Editing a nanobody against ferredoxin

The target is ferredoxin from Rhodymeniophycidae: MPKYQVTLIMPNSTATIECPDRDYILDIAEDSGIDLPYSCRVGGCYKCIGRIKDGSVNQQDQTILENKHLADNWVLTCAAYPKSNCTIITHQEDEFLN

The starting nanobody, numbered sequentially rather than by an antibody scheme: DVQLVESGGGLVQPGGSLRLSCAYSGSLSNNYHMDWYRQAPGKERELVAGIKYTRYRYADSTNYADSVKGRFTISRDSAKNTVYLQMNSLKPEDTAVYYCNAFVLVSLTWYDYWGQGTQVTVSS

Here is the predicted structure of the unmutated complex.
Amino acid sequence: MPKYQVTLIMPNSTATIECPDRDYILDIAEDSGIDLPYSCRVGGCYKCIGRIKDGSVNQQDQTILENKHLADNWVLTCAAYPKSNCTIITHQEDEFLN
Amino acid sequence: DVQLVESGGGLVQPGGSLRLSCAYSGSLSNNYHMDWYRQAPGKERELVAGIKYTRYRYADSTNYADSVKGRFTISRDSAKNTVYLQMNSLKPEDTAVYYCNAFVLVSLTWYDYWGQGTQVTVSS
Repeated sequence: MPKYQVTLIMPNSTATIECPDRDYILDIAEDSGIDLPYSCRVGGCYKCIGRIKDGSVNQQDQTILENKHLADNWVLTCAAYPKSNCTIITHQEDEFLN
Repeated sequence: DVQLVESGGGLVQPGGSLRLSCAYSGSLSNNYHMDWYRQAPGKERELVAGIKYTRYRYADSTNYADSVKGRFTISRDSAKNTVYLQMNSLKPEDTAVYYCNAFVLVSLTWYDYWGQGTQVTVSS
């Protein structure tokens, strides 16, 4: 099974997890002891939102991001599979809503 | 260490059905995938169907190769330590050795376990 290194840039730290291409980034982060923000876990709210700095994801399961948000590299970590090694800036809800 | 044993293969006519079983020993972790792969002679091994368990989700997630969607169903019975592949409407192109695979997260490391395989032959 393909797996990728996902680097999470958090407000006070940076961590890397190995996440399979069929696992949600939020779930593997939590199993790795990394506390990321979330609420719905189904791609229906912005609590888990991040910004892709490098790489790509599949977030076909999300329901609330518009095409312009996807083009601007917004990602819902609770509903995103990695498609490459990637770097994601986490805790971006305030940035998204402004 | 996880050991996997497949069963249920055999010879079947086109349009027939088989149910494959994959029995596993040991405890799987809070995050694992159980997949069925197949390999026909002269072909590369390909994913057929997968089922994912994670403690963070209420229901298992499943996925299928396009060539088997609507004909094959993967399921698991954790009380019996078994994963099933129900194969309906079988075609000659489904002829292959079918392998069970477990991909398990243990202590931040992913481990990959394979069964020995079971032969499925679809022929008149």

Every structure, and every verdict on whether binding rises, falls or holds, is computed rather than measured.

What does the binder edit Thr54Leu do to binding?

Prediction: It strengthens binding. In CDR2, threonine only grazes target Asp27, whereas leucine rests against target Tyr24, plausibly burying more nonpolar surface. Nearby, binder Tyr56 trades its hydrogen bonds to target Asp31 for one to Glu30. This variant becomes the incumbent, the best design so far.

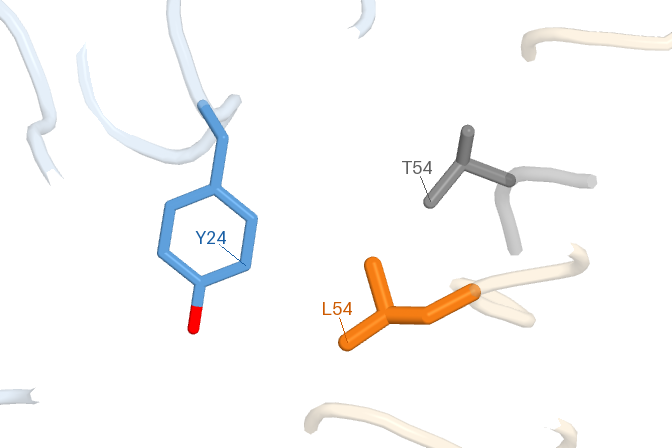
Thr54Leu beside target Tyr24, with the old side chain gray, the new one orange and target residues blue. Only one of the repeated predictions is pictured each time, with dashes for its possible hydrogen bonds; the text goes by what most predictions agree on, which may be fewer bonds.

Does a variant with Gly50Ser, Phe103Met and Trp110Thr bind more tightly or more loosely than the incumbent?

Prediction: Far more loosely. In CDR3, Trp110 lies against target Lys3, Pro20 and Ile28. Threonine hydrogen-bonds to Lys3 and Glu18 but gives up Pro20 and Ile28. Met103 adds target Lys3, Ser50 makes little contact, and binder Asp35 loses its salt bridge to target Arg22. Losing the ring or the bridge could each be costly.

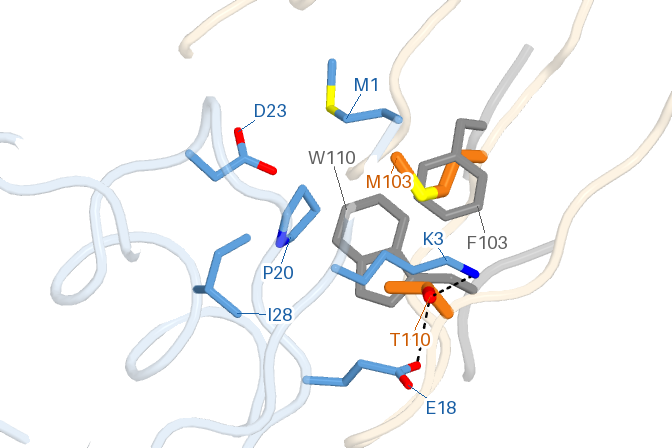
Trp110Thr and Phe103Met near target Met1, Lys3, Glu18, Pro20 and Ile28.

Evaluate Asn31Val with Trp110Val: better binder, worse binder, or equivalent?

Prediction: A much worse binder. No reliable complex emerges, so only the old contacts offer clues. Valine cannot reproduce the side-chain hydrogen bond from CDR1's Asn31 to target Asp31, and it offers far less surface than tryptophan.

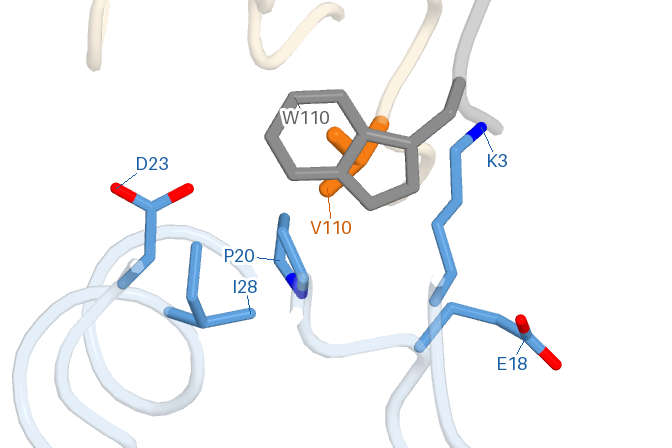
Trp110Val near target Lys3, Glu18, Pro20 and Ile28.

Are Arg55Ile, Phe103Met and Trp110Tyr together harmful or helpful to the complex?

Prediction: Roughly neutral, so the incumbent stays. Ile55 forfeits a salt bridge to target Asp31, and Met103 again reaches target Lys3. Tyr110 keeps the packing on target Lys3 and Pro20 and the hydrogen bond to Glu18's backbone. Set beside threonine and valine, this suggests that position 110 needs an aromatic ring.

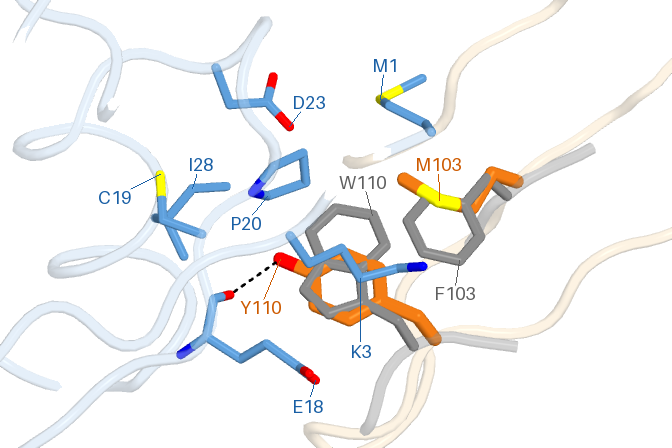
Trp110Tyr and Phe103Met near target Met1, Lys3, Glu18 and Pro20.

What do Asn31Ser, Leu54Val and Phe103Tyr do to binding?

Prediction: Nothing notable, and none is kept. Ser31 preserves the hydrogen bond to target Asp31. The shorter Val54 loses target Tyr24, while Tyr103 exchanges packing on target Pro20 for a hydrogen bond to Lys3. Gains and losses may cancel.

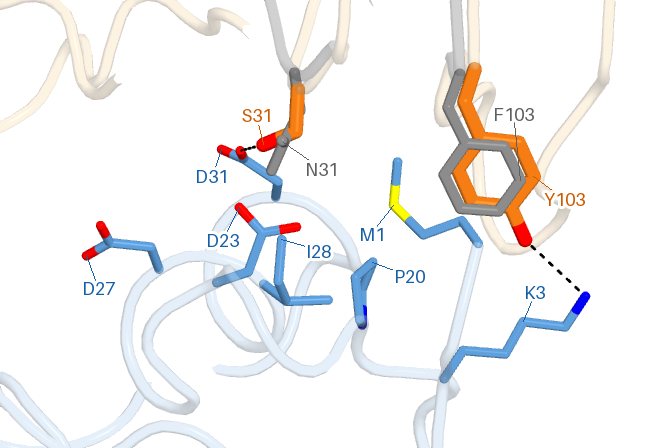
Phe103Tyr and Asn31Ser near target Met1, Lys3, Pro20 and Asp31.

With Tyr56Gln, Phe103Ile and Leu105Thr, is the hold on the target tighter or looser?

Prediction: Much looser. In the incumbent, Tyr56 leans on target Asp27 and Arg41, Phe103 covers target Met1 and Pro20, and Leu105 contributes little. The variant cannot be placed with confidence, so contacts cannot tell us which edit is responsible.

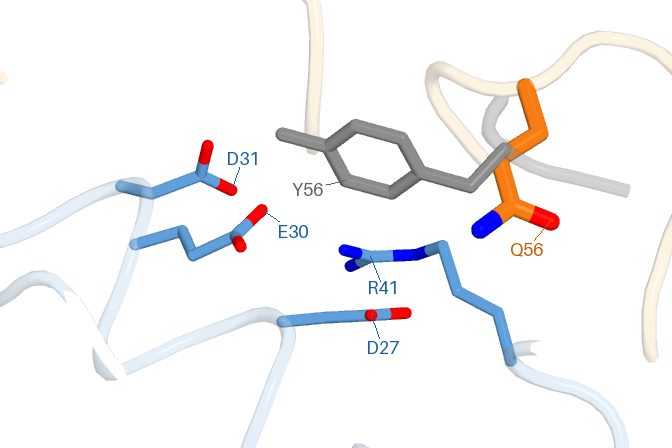
Tyr56Gln, laid onto the earlier pose, near target Asp27, Glu30, Asp31 and Arg41.

Is a variant with Asn31Ser, Arg55Lys and Tyr56Val better, worse, or equivalent?

Prediction: A better binder. Ser31 keeps its hydrogen bond to target Asp31, though Lys55 lacks arginine's salt bridge there. Val56 nestles against target Asp27, Glu30 and Asp31, perhaps fitting that helix more snugly than a ring. The pose shifts: binder His33 and Leu47 make new contacts with target Arg22, and Leu54 leaves target Tyr24. All three edits enter the incumbent.

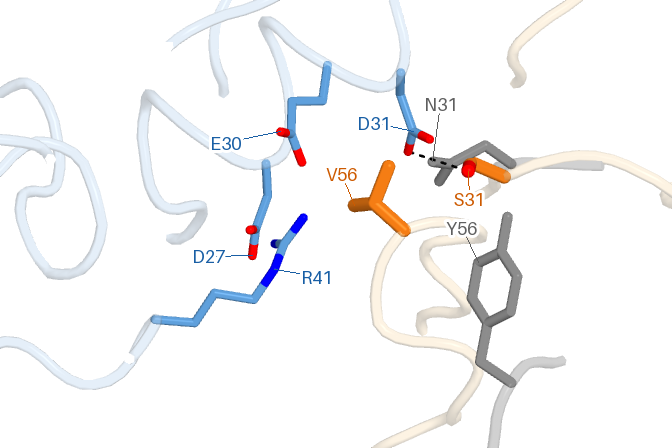
Tyr56Val and Asn31Ser near target Asp27, Glu30, Asp31 and Arg41, with the old binder laid onto the new pose.

Is Ser107Tyr harmful or helpful?

Prediction: Harmful. This CDR3 serine has no lasting contact, and tyrosine merely brushes target Ser32. Binder Trp110 gains contacts, but binder His33 loses its hydrogen bond to target Arg22, and packing on target Pro2 and by Phe103 on Lys3 disappears. The cost seems indirect.

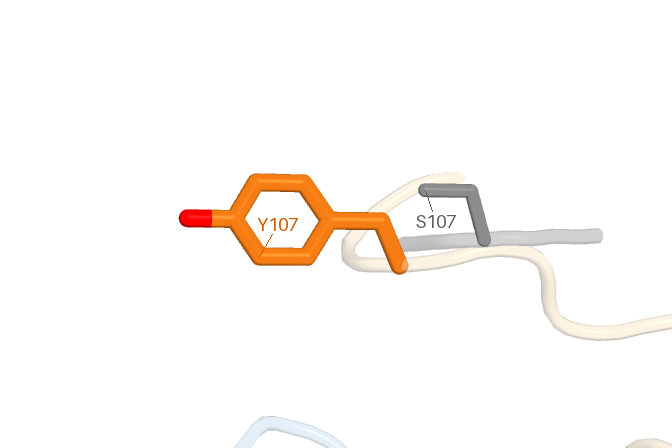
Ser107Tyr, with no target residue close enough to be drawn.

What do His33Tyr, Val56Tyr and Phe103Tyr do to binding?

Prediction: They weaken it greatly. In CDR1, His33 hydrogen-bonds to target Arg22 and Asp23, but tyrosine keeps only the bond to Asp23. Binder Asp35 and Leu47 also let go of Arg22. Tyr56 trades target Asp27 for Arg41, and Tyr103 repeats its hydrogen bond to target Lys3. The disruption around Arg22 is a likely contributor.

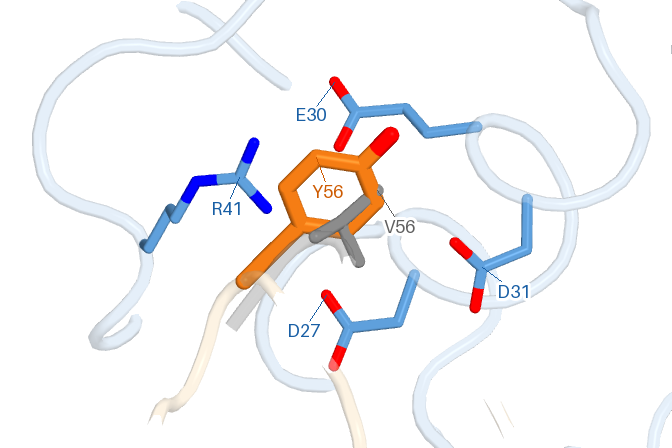
Val56Tyr near target Asp27, Glu30, Asp31 and Arg41.

Do Val56Ala, Leu108Gln and Asp112Trp make the nanobody bind more tightly or more loosely?

Prediction: More loosely. Ala56 packs less widely, though its backbone hydrogen-bonds to target Asp31 and Arg41. Gln108 gains a hydrogen bond to target Ser32's backbone but leaves Gly33. At the end of CDR3, Trp112 replaces aspartate's salt bridge to target Lys3 and hydrogen bond to Met1's backbone with no stable contact, which may outweigh those gains.

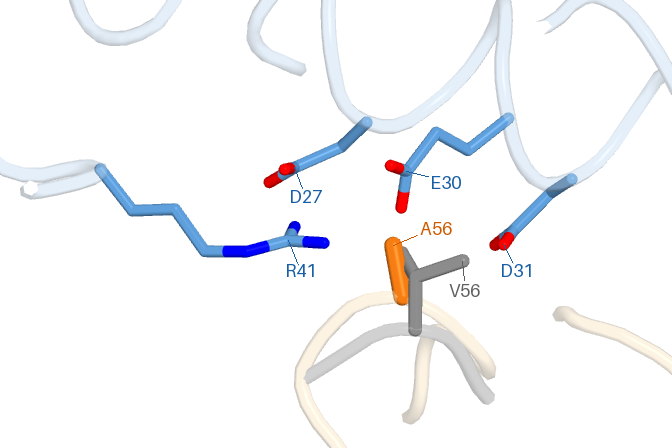
Val56Ala near target Asp27, Glu30, Asp31 and Arg41.

Evaluate Tyr58Gly with Phe103Ala: better, worse, or equivalent?

Prediction: A better binder. Neither residue at 58 holds the target, and Ala103 keeps only target Met1, giving up Lys3 and Pro20. Meanwhile, binder Leu54 reaches target Ile28, and the backbones of binder Lys55 and Val56 hydrogen-bond to target Asp31. Removing bulk may let CDR2 settle onto the helix. Both edits are carried forward.

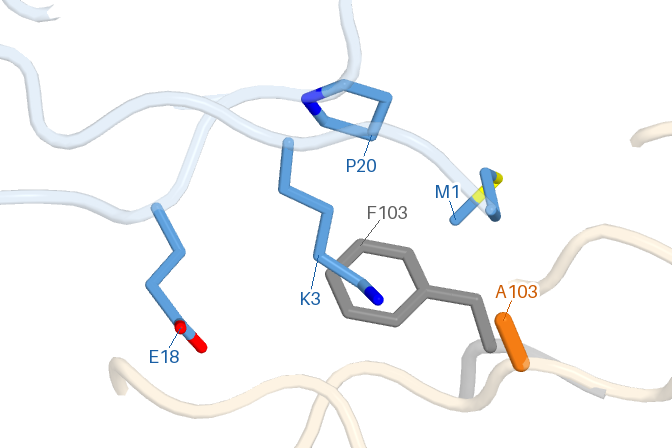
Phe103Ala near target Met1, Lys3, Glu18 and Pro20.

Are Asn30Gly, Val56Ile and Leu108Tyr harmful or helpful?

Prediction: Helpful. Position 30 has no steady contact either way. Ile56 retains valine's contacts, reaches target Tyr38 and adds a backbone hydrogen bond to target Arg41. Where Leu108 only skims the surface, tyrosine packs against target Ala15, Ile17, Ser32 and Ile34, and pairs backbone to backbone with Glu18. Fuller coverage at both sites probably explains the gain, and this variant becomes the incumbent.

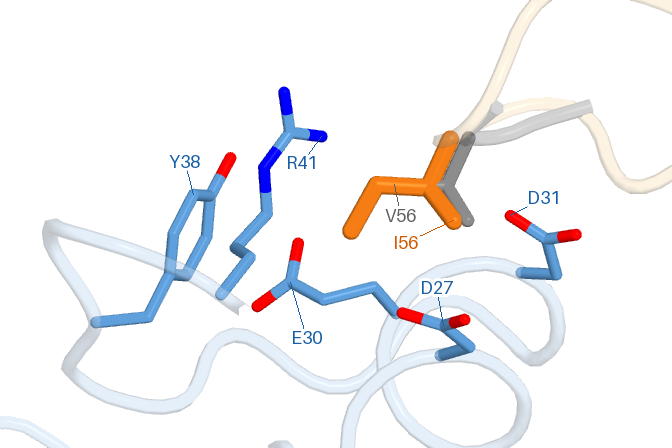
Val56Ile near target Asp27, Glu30, Asp31, Tyr38 and Arg41.

What does Thr109Phe do to binding?

Prediction: Binding holds steady, and the incumbent remains. Phenylalanine turns a glancing contact with target Glu18 into packing, but a ring against a charged side chain apparently earns little.

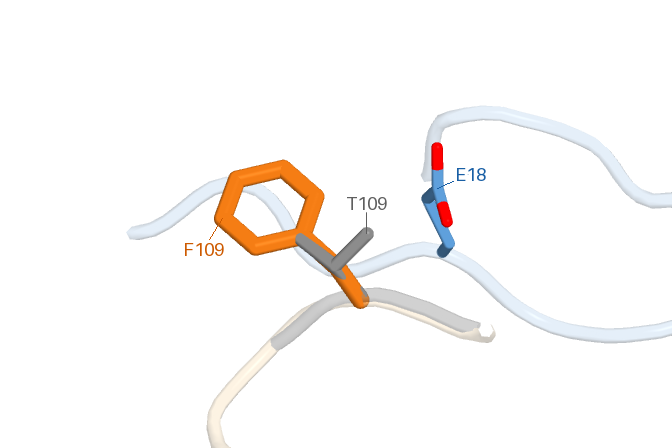
Thr109Phe beside target Glu18.

Does the Ser107Arg variant bind more tightly or more loosely?

Prediction: About as well, so it is not adopted. Both residues hydrogen-bond to target Ser32 through their backbone, and arginine's charge finds no partner.

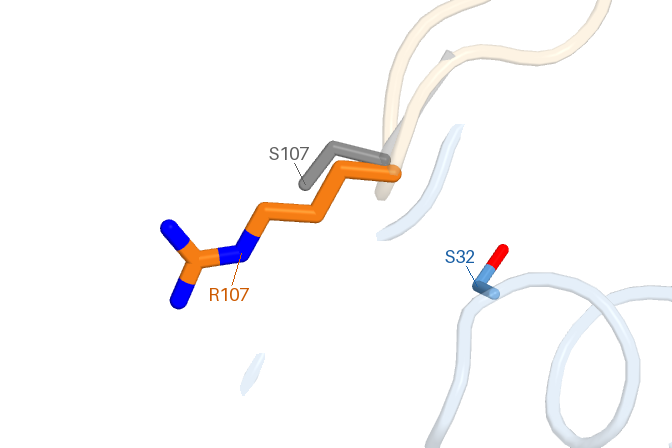
Ser107Arg beside target Ser32.

Do Arg57Gly, Asn101Arg and Leu105Arg make a better, worse, or equivalent binder?

Prediction: A worse binder. Gly57 loses a salt bridge to target Asp27 and a hydrogen bond to Arg41's backbone. Arg101 packs on target Met1 but brings positive charge near Lys3 and Arg22. Arg105 replaces leucine's packing on target Asp31 with a salt bridge and hydrogen-bonds to Ser32, which seems too little to compensate.

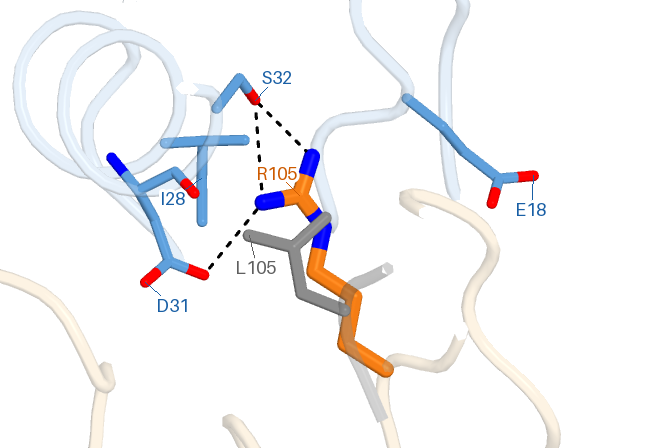
Leu105Arg near target Glu18, Ile28, Asp31 and Ser32.

Are Asp35Phe, Lys55Phe and Tyr108Asn harmful or helpful?

Prediction: Very harmful. No dependable pose is found. Phe35 cannot form the salt bridge to target Arg22, Phe55 puts a ring beside acidic target Asp31, and Asn108 is probably too small and polar to cover target Ile17 and Ile34. Their separate effects are unknown.

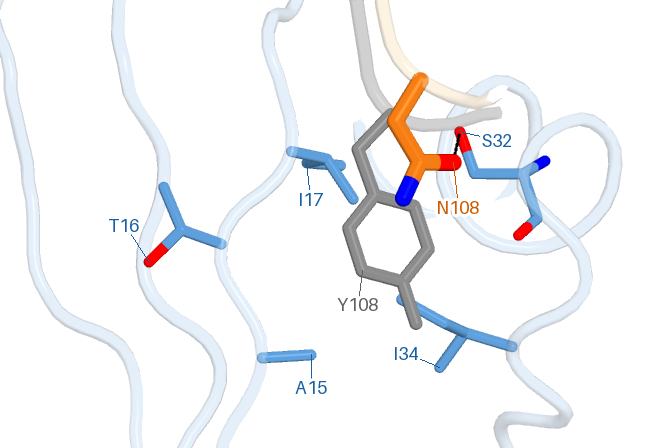
Tyr108Asn near target Ala15, Thr16, Ile17, Ser32 and Ile34.

The best design overall carries Asn30Gly, Asn31Ser, Thr54Leu, Arg55Lys, Tyr56Ile, Tyr58Gly, Phe103Ala and Leu108Tyr. Its interface is modelled with confidence, and it is predicted to bind far better than the start.

Its sequence is: DVQLVESGGGLVQPGGSLRLSCAYSGSLSGSYHMDWYRQAPGKERELVAGIKYLKIRGADSTNYADSVKGRFTISRDSAKNTVYLQMNSLKPEDTAVYYCNAAVLVSYTWYDYWGQGTQVTVSS

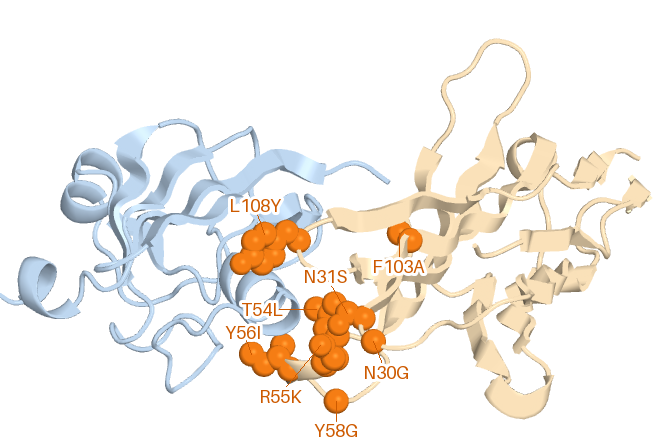
The final complex, with the target pale blue, the binder pale orange and side chains that differ from the start as orange spheres.

What, then, does this ferredoxin want? Most edits came in groups, so preferences at single positions are largely inferred. The predictions favor aromatic rings at binder position 108, over target Ile17 and Ile34, and at 110, over target Lys3 and Pro20. Against the target's acidic helix, they favor leucine at 54 and a branched nonpolar side chain, isoleucine or valine, at 56. A small hydrogen-bonding residue suits 31, and alanine suffices at 103.

They also favor keeping the polar anchors: binder His33, Asp35 and Lys52 around target Arg22 and Asp23, binder Arg57 against target Asp27, and binder Asp112 against target Lys3. They argue against small residues at 108 or 110, bulky rings in place of those anchors, and added positive charge beside target Lys3 and Arg22, and they show no reward for larger side chains at 107 or 109.